# Minibinder design against ribosomal protein uL10

The target is large ribosomal subunit protein uL10.

Target sequence: MDRAEKAEAVSSLNATLSNAASVVIVRNLGLTVAQSTVLRQQMRDAGANFRVTKNRLAKIALDGTSYTGIGELLTGPTAIASSTDPVAAAKIAVEFAKTNDKLEIVGGGMGDVILDVEGVKALASLPSLDELRGKLVGLLQAPATKVAQIAAAPAGQLARVFGAYGAKEAA

Starting binder sequence: QSLMYIIAELVIGMHLLKKEFKRKGIKSEDALWKAFKKFERRLLKENGYSEEDIKIISDFVDNHNRQ

Backbone model:
């Protein structure tokens, strides 16, 4: 990959990650070409982006995103799954790993929170967006007004609120 | 879309609280649920949900977290 191609790969990945609601890091421990093709198609069908990029380039692409902390997870033959839906990438990655031990879930990110493997699995346990809309949106008496504006603010508050409650209970 | 993100934050919040309580050796399930309920209510109020909608969302998340 020449210098111009590397710069475009970094820029493209940075743009994708900047728009992602969640990111999942996986490690390829020996997937066949056929298995990798199935995984890419499942990610695409779920609306998730799946990108295999050299770890050094991926670490550079994290700059300016909320996901800089996942750089420590980018060791070995990793790939990055991301989606604007907070659960899509996690659901596909976790389900695929259940039936294929050559895909390892390393961790991920949601907002400025870094997720371990169990955090990624917790995201994957939620219903899909379509299922959630059927189960919950129909029950709400009023839509969550101004949610887009407010939702942009809460992503950073998860760590602050967790820290305050955890410290109190630990004492 | 935004509702899905809020629910994901609630689920991750419970996960992080459980992890922190386990790390610190705190075994009280009551203390865990109290900490989560404070976090949940604050997040939902800050996102503009009504009391009626908070109850619906809370019941959904509670059922999910009881697994």
């Amino acid at each position: 990959m020449d210098r111009a191609e590397k710069a475009e790969a970094v820029s493209s990945l940075n743009a994708t990650l900047s728009n992602a609601a969640s990111v999942v890091i996986v490690r390829n421990l020996g997937l066949t070409v056929a298995q990798s093709t199935v995984l890419r198609q499942q990610m695409r069908d779920a609306g998730a982006n799946f990108r295999v990029t050299k770890n050094r380039l991926a670490k550079i692409a994290l700059d300016g995103t909320s996901y800089t902390g996942i750089g420590e997870l980018l060791t070995g033959p990793t790939a990055i799954a991301s989606s604007t839906d907070p659960v899509a990438a996690a659901k596909i990655a976790v389900e695929f790993a259940k039936t294929n031990d050559k895909l390892e879930i390393v961790g991920g990110g949601m907002g400025d929170v870094i997720l371990d493997v169990e955090g990624v699995k917790a995201l994957a346990s939620l219903p899909s967006l379509d299922e959630l809309r059927g189960k919950l949106v129909g029950l709400l008496q009023a839509p969550a007004t101004k949610v887009a504006q407010i939702a942009a603010a809460p992503a950073g508050q998860l760590a602050r609120v967790f820290g305050a409650y955890g410290a109190k209970e630990a004492a | 879309q935004s509702l899905m993100y809020i629910i994901a934050e609630l689920v991750i919040g419970m996960h992080l609280l459980k992890k922190e309580f386990k790390r610190k050796g705190i075994k009280s399930e009551d203390a865990l649920w109290k900490a989560f309920k404070k976090f949940e209510r604050r997040l939902l109020k800050e996102n503009g949900y009504s009391e009626e909608d908070i109850k619906i969302i809370s019941d959904f998340v509670d059922n999910h977290n009881r697994q």

All structures and effects described here come from a computational model and have not been verified by experiment.

## 1. Leu16Tyr and Asn63Asp

With Leu16Tyr and Asn63Asp, the mutant is predicted to bind more weakly than the parent, the starting design. Leu16, in the binder's first helix, rests against the target's Phe162. Tyrosine keeps that contact and adds hydrogen bonds to the target's Ile114 backbone and Asp116, but the binder shifts and its Ile12 loses the target's Leu158. Position 63 has no lasting contact either way. The larger ring may displace the helix, though neither change is tested alone.

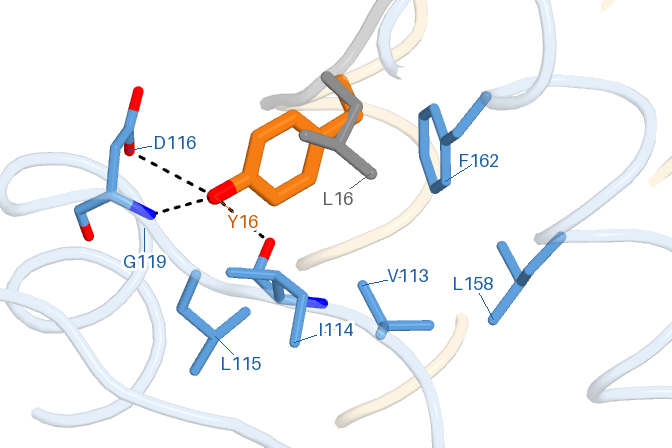
Leu16Tyr near the target's Ile114, Asp116 and Phe162, with the old side chain gray, the new one orange and target residues blue. Each close-up shows one of several predicted models, with close polar atoms joined by dashes; a bond that most other predictions lack is treated as absent in the text.

## 2. Ala8Tyr

Ala8Tyr is predicted to bind much more weakly. Ala8, in helix 1, lies against the target's Pro86 and Met110. Tyrosine reaches the target's Val87, Leu126, Leu129 and Leu132 and forms backbone hydrogen bonds, but the binder moves: its Met4 leaves Pro86 and Val87, and its Tyr5 leaves Met110. The ring seems to gain contacts at its neighbors' expense.

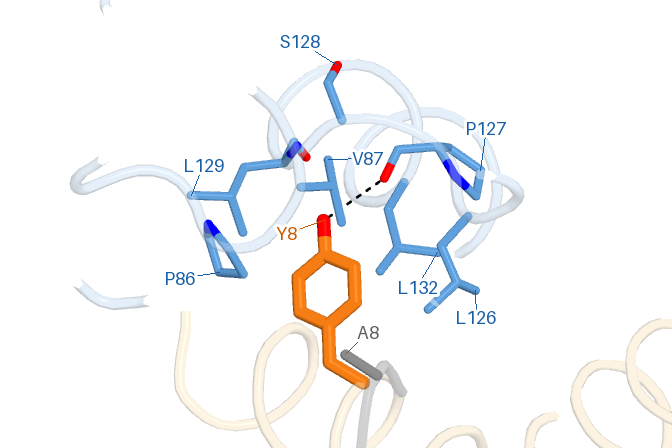
Ala8Tyr among the target's Pro86, Val87, Leu126, Leu129 and Leu132.

## 3. Ser2Leu

Changing Ser2 to leucine gives a mutant predicted to bind more weakly. Near the binder's N-terminus, serine only grazes the target's Ala151, while leucine settles against its Ile150. The binder's Tyr5 and Ile12 lose the target's Met110 and Leu158, respectively, which may outweigh this peripheral gain.

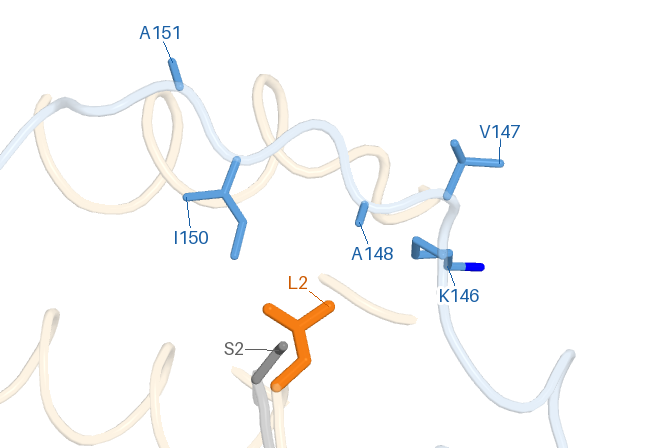
Ser2Leu near the target's Ile150 and Ala151.

## 4. Ala8Leu

The Ala8Leu mutant is predicted to bind far more weakly. Where alanine fits against the target's Pro86 and Met110, leucine leaves the model without a reliable placement for the binder. Together with the tyrosine result, this suggests there is room for only a small side chain.

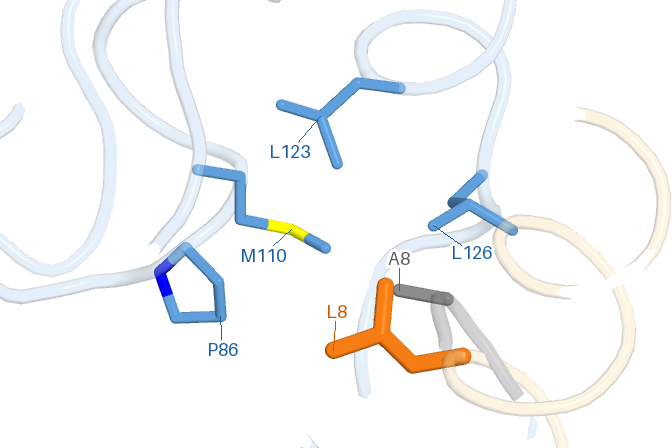
Ala8Leu with the target's Pro86, Met110, Leu123 and Leu126.

## 5. Ala35Glu and Leu43Phe

Ala35Glu and Leu43Phe, both in helix 2, give a mutant predicted to bind more weakly. Glutamate lies against the target's Tyr165, which alanine only brushes, and position 43 stays without a stable contact. The binder's Tyr5 loses the target's Met110, but the contacts do not show which change is responsible.

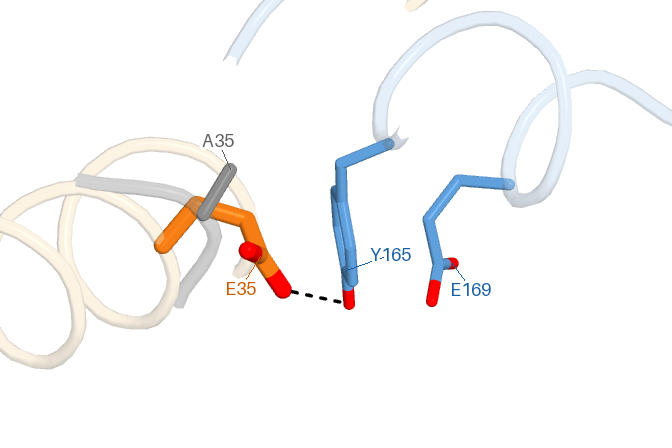
Ala35Glu near the target's Tyr165 and Glu169.

## 6. Leu43Ile and His64Arg

The mutant carrying Leu43Ile and His64Arg is predicted to bind much more weakly. His64, in helix 3, hydrogen-bonds to the target's Ser125 and touches Leu126. Arginine does both too, while Ile43 just skims the target's Arg160. Elsewhere, the binder's Glu9 loses the target's Met110, and its Phe60 loses Leu136. The long arginine may unsettle helix 3, but the isoleucine could also contribute.

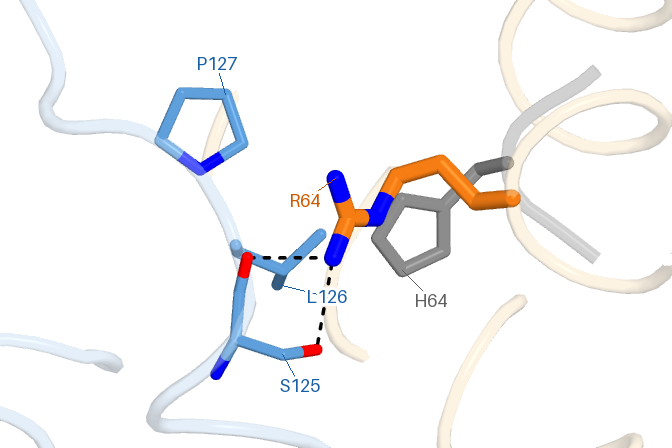
His64Arg beside the target's Ser125, Leu126 and Pro127.

## 7. Ala35Ile and Phe39Ile

Pairing Ala35Ile with Phe39Ile in helix 2 is predicted to make the binder hold more weakly. Phe39 meets the target's Leu158 and Val161, whereas Ile39 meets Val161, Phe162 and Tyr165. Ile35 goes beyond alanine's faint touch to lie against the target's Tyr165 and Glu169. Other contacts form nearby, but the binder's Ile12 also loses Leu158. The gains along this end of the target apparently do not compensate.

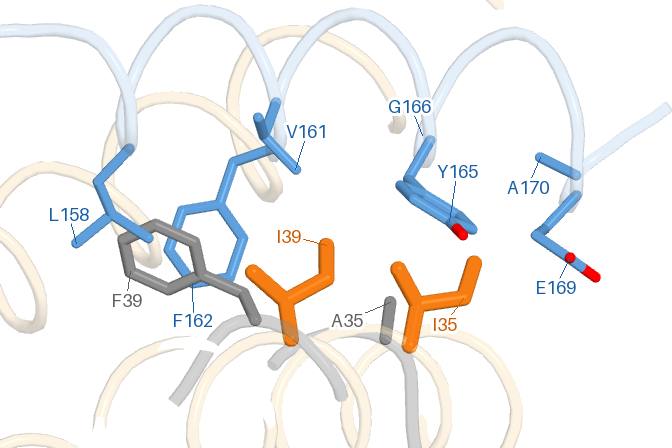
Phe39Ile and Ala35Ile near the target's Leu158, Val161, Phe162 and Tyr165.

## 8. Ser2His and Ile7Glu

With Ser2His and Ile7Glu, the binder is predicted to bind far more weakly, and its position becomes uncertain. In the parent, Ser2 hardly reaches the target, while Ile7 in helix 1 nestles against the target's Leu126 and Leu132. A charge against those leucines is the likelier cause, although the changes are not separated.

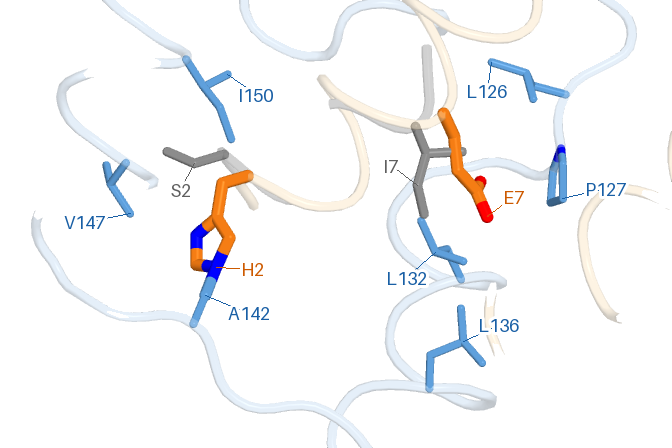
Ser2His and Ile7Glu with the target's Leu126, Leu132, Val147 and Ile150.

## 9. Glu46Ala and Asp53Leu

Glu46Ala with Asp53Leu is predicted to bind more weakly. Position 46, in helix 2, trades a marginal contact with the target's Gln157 for one with Ala151. Asp53, in helix 3, touches the target's Leu140 and hydrogen-bonds to the Gln141 backbone. Leucine cannot form that side-chain bond and keeps no stable contact, which may account for the loss.

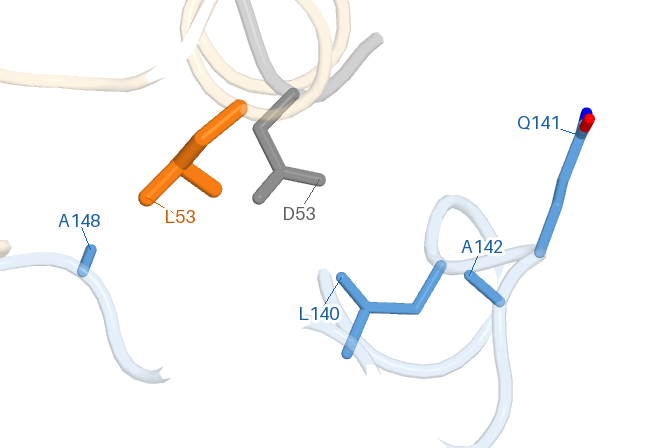
Asp53Leu near the target's Leu140 and Gln141.

## 10. Glu9Asp

The Glu9Asp mutant is predicted to bind more weakly. Glu9, in helix 1, lies along the target's Met110, which the shorter aspartate scarcely reaches. The binder shifts, and its Tyr5 and Ala8 lose Met110 too. With the charge unchanged, side-chain length or aspartate's poorer fit to helices probably matters.

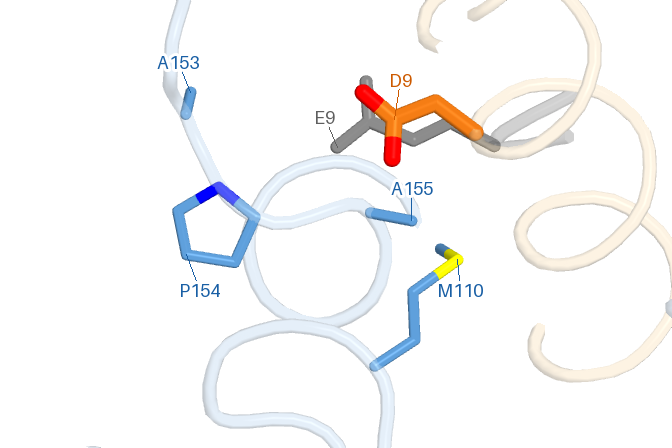
Glu9Asp near the target's Met110 and Pro154.

## 11. Glu9Ile and Ile12Arg

Together, Glu9Ile and Ile12Arg yield a mutant predicted to bind much more weakly, with no dependable binding position. Both original helix 1 residues touch the target's Met110, and Ile12 also meets its Leu115, Leu123 and Leu158. Burying arginine in that hydrophobic cluster is probably costly, though Ile9 may share the blame.

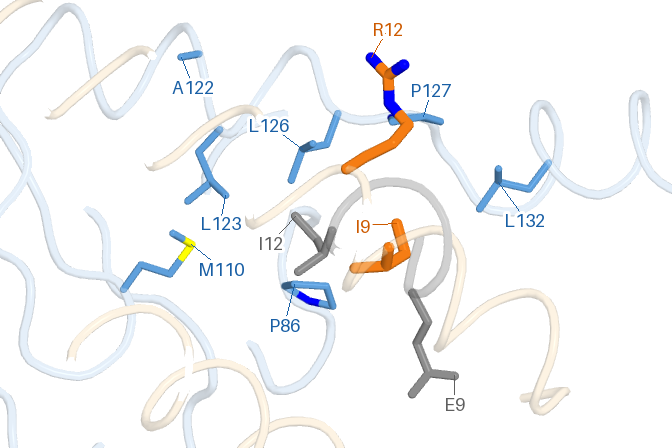
Ile12Arg and Glu9Ile with the target's Pro86, Met110, Leu123 and Leu126.

## 12. Gln1Pro

Gln1Pro is predicted to bind more tightly, and this mutant becomes the parent. At the binder's N-terminus, glutamine hydrogen-bonds to the backbone of the target's Thr84, whereas proline rests against its Pro154. A compact, rigid ring may suit this spot better than a flexible polar side chain.

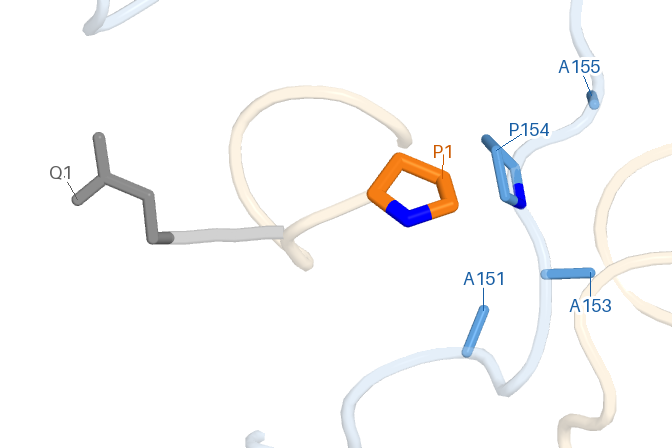
Gln1Pro near the target's Ala153, Pro154 and Ala155, with the old binder laid onto the new pose.

## 13. Asn63Asp and Asn65Leu

Adding Asn63Asp and Asn65Leu gives a mutant predicted to bind more tightly, so both are carried forward alongside Pro1. Neither helix 3 position contacts the target consistently before or after, leaving the gain unexplained by contacts. Leucine favors helices more than asparagine does and might steady the end bearing His64, but neither change can be credited alone.

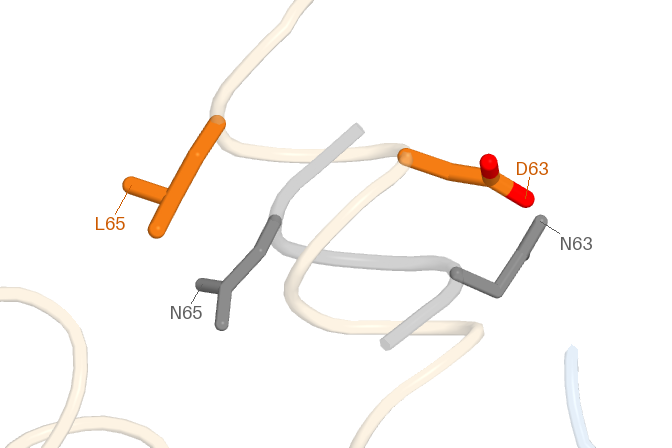
Asn63Asp and Asn65Leu, with no target residue close enough to be drawn.

## 14. Leu3Pro and Leu16Tyr

The mutant with Leu3Pro and Leu16Tyr, both in helix 1, is predicted to bind far more weakly than the new parent. Proline presses against the target's Leu139 and Leu140, which Leu3 only skims. Tyrosine firms up Leu16's faint contact with the target's Val113 and hydrogen-bonds to the Ile114 and Asp116 backbone. Yet the binder shifts, and its Met4 loses the target's Leu129. As in mutant 1, added hydrogen bonds do not ensure a better fit.

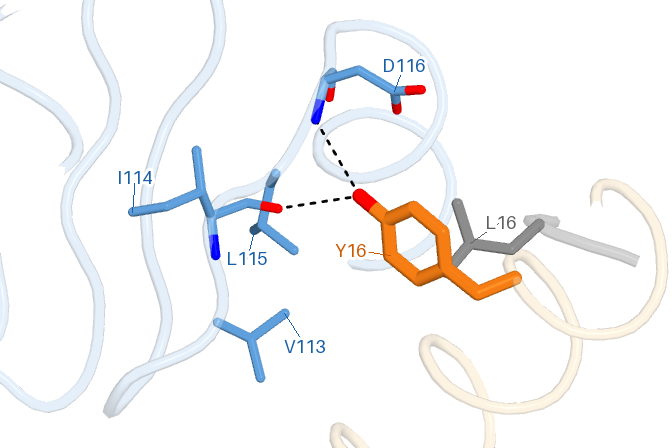
Leu16Tyr beside the target's Val113, Ile114, Leu115 and Asp116.

## 15. Leu3Pro

On its own, Leu3Pro is predicted to bind much more weakly, so a large loss does not require Tyr16. Proline again sits closer than leucine to the target's Leu139 and Leu140, but the binder moves and its Ile56 loses Leu139. Leucine may help position helix 1 in a way proline cannot.

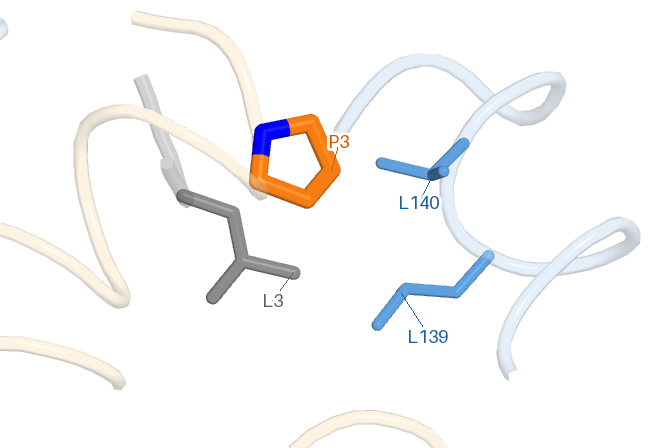
Leu3Pro beside the target's Leu139 and Leu140.

## 16. Val11Thr

Replacing Val11 with threonine gives a mutant predicted to bind more weakly. Both side chains lie against the target's Ala122 and Leu126 from helix 1. They are similar in shape, so the likely cost is a hydroxyl group on a nonpolar surface with no hydrogen-bond partner.

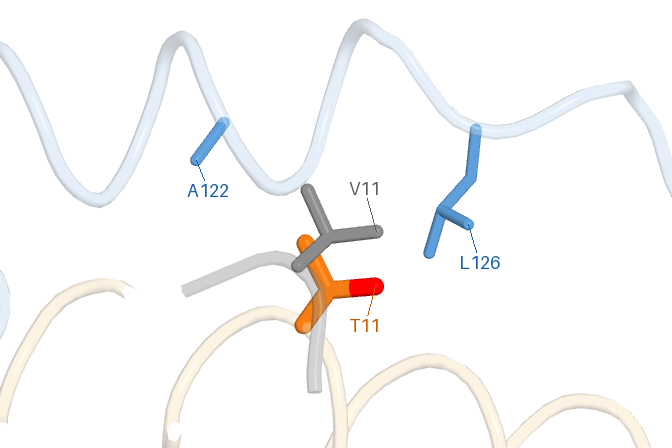
Val11Thr against the target's Ala122 and Leu126.

## 17. Leu3Gln

The Leu3Gln mutant is predicted to bind far more weakly. Glutamine meets the target's Leu140 more firmly than leucine does, and the binder shifts once more. Because glutamine suits helices, proline's backbone restrictions cannot explain both results. Leucine's hydrophobic bulk may hold the binder in register, although its light target contacts do not establish this.

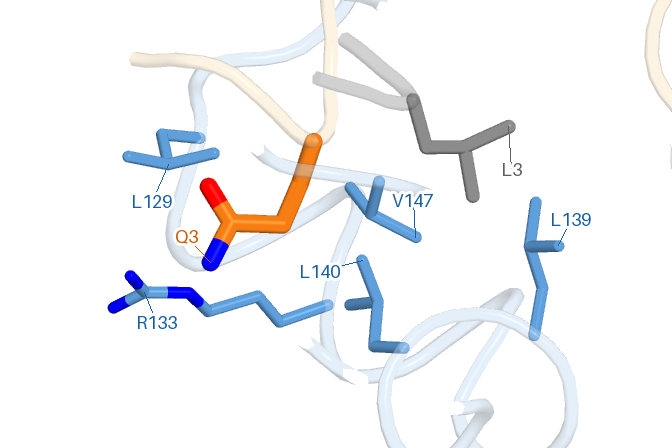
Leu3Gln near the target's Leu129, Leu139 and Leu140.

## Final design

The best design is mutant 13, carrying Gln1Pro, Asn63Asp and Asn65Leu. It is predicted to bind much more tightly than the starting design, with a confidently modelled interface.

Final binder sequence: PSLMYIIAELVIGMHLLKKEFKRKGIKSEDALWKAFKKFERRLLKENGYSEEDIKIISDFVDDHLRQ

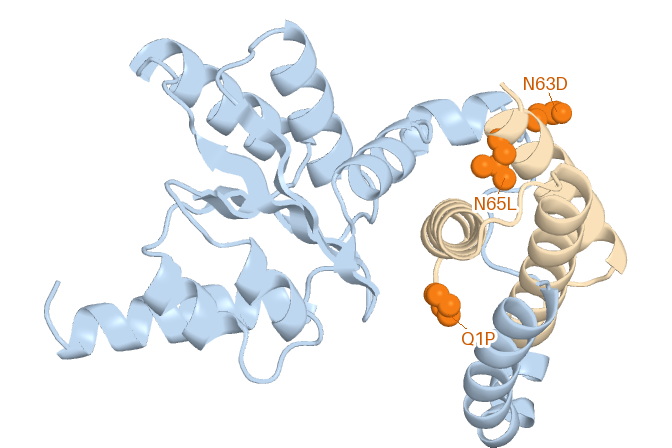
The final complex, with the target pale blue, the binder pale orange and the side chains that differ from the start as orange spheres.

## What the target wants

The predictions favor a largely hydrophobic face on binder helix 1. Met4 and Tyr5 flank the target's Pro86, Ile7 and Val11 cover its Leu126, and Ile12 meets its Met110, Leu115 and Leu123. Position 8 appears to need a small side chain, and position 9 the reach of glutamate toward Met110. At the polar edge, the binder's His15 and Lys19 form a hydrogen bond and a salt bridge with the target's Asp116, though neither is varied here.

Helix 3 adds Ile56 against the target's Leu139, Phe60 against its Pro127, Leu132, Lys135 and Leu136, and His64 bonded to its Ser125. The favored changes all lie near the binder's ends: proline at 1, and aspartate at 63 together with leucine at 65.

The predictions argue for keeping Leu3 and avoiding bulk at 8 or a hydroxyl at 11. Less certainly, since these changes come in pairs, they disfavor charge at 7 or 12, tyrosine at 16 and arginine at 64. Extra contacts are a poor guide when they come with a shifted binder or the loss of existing ones.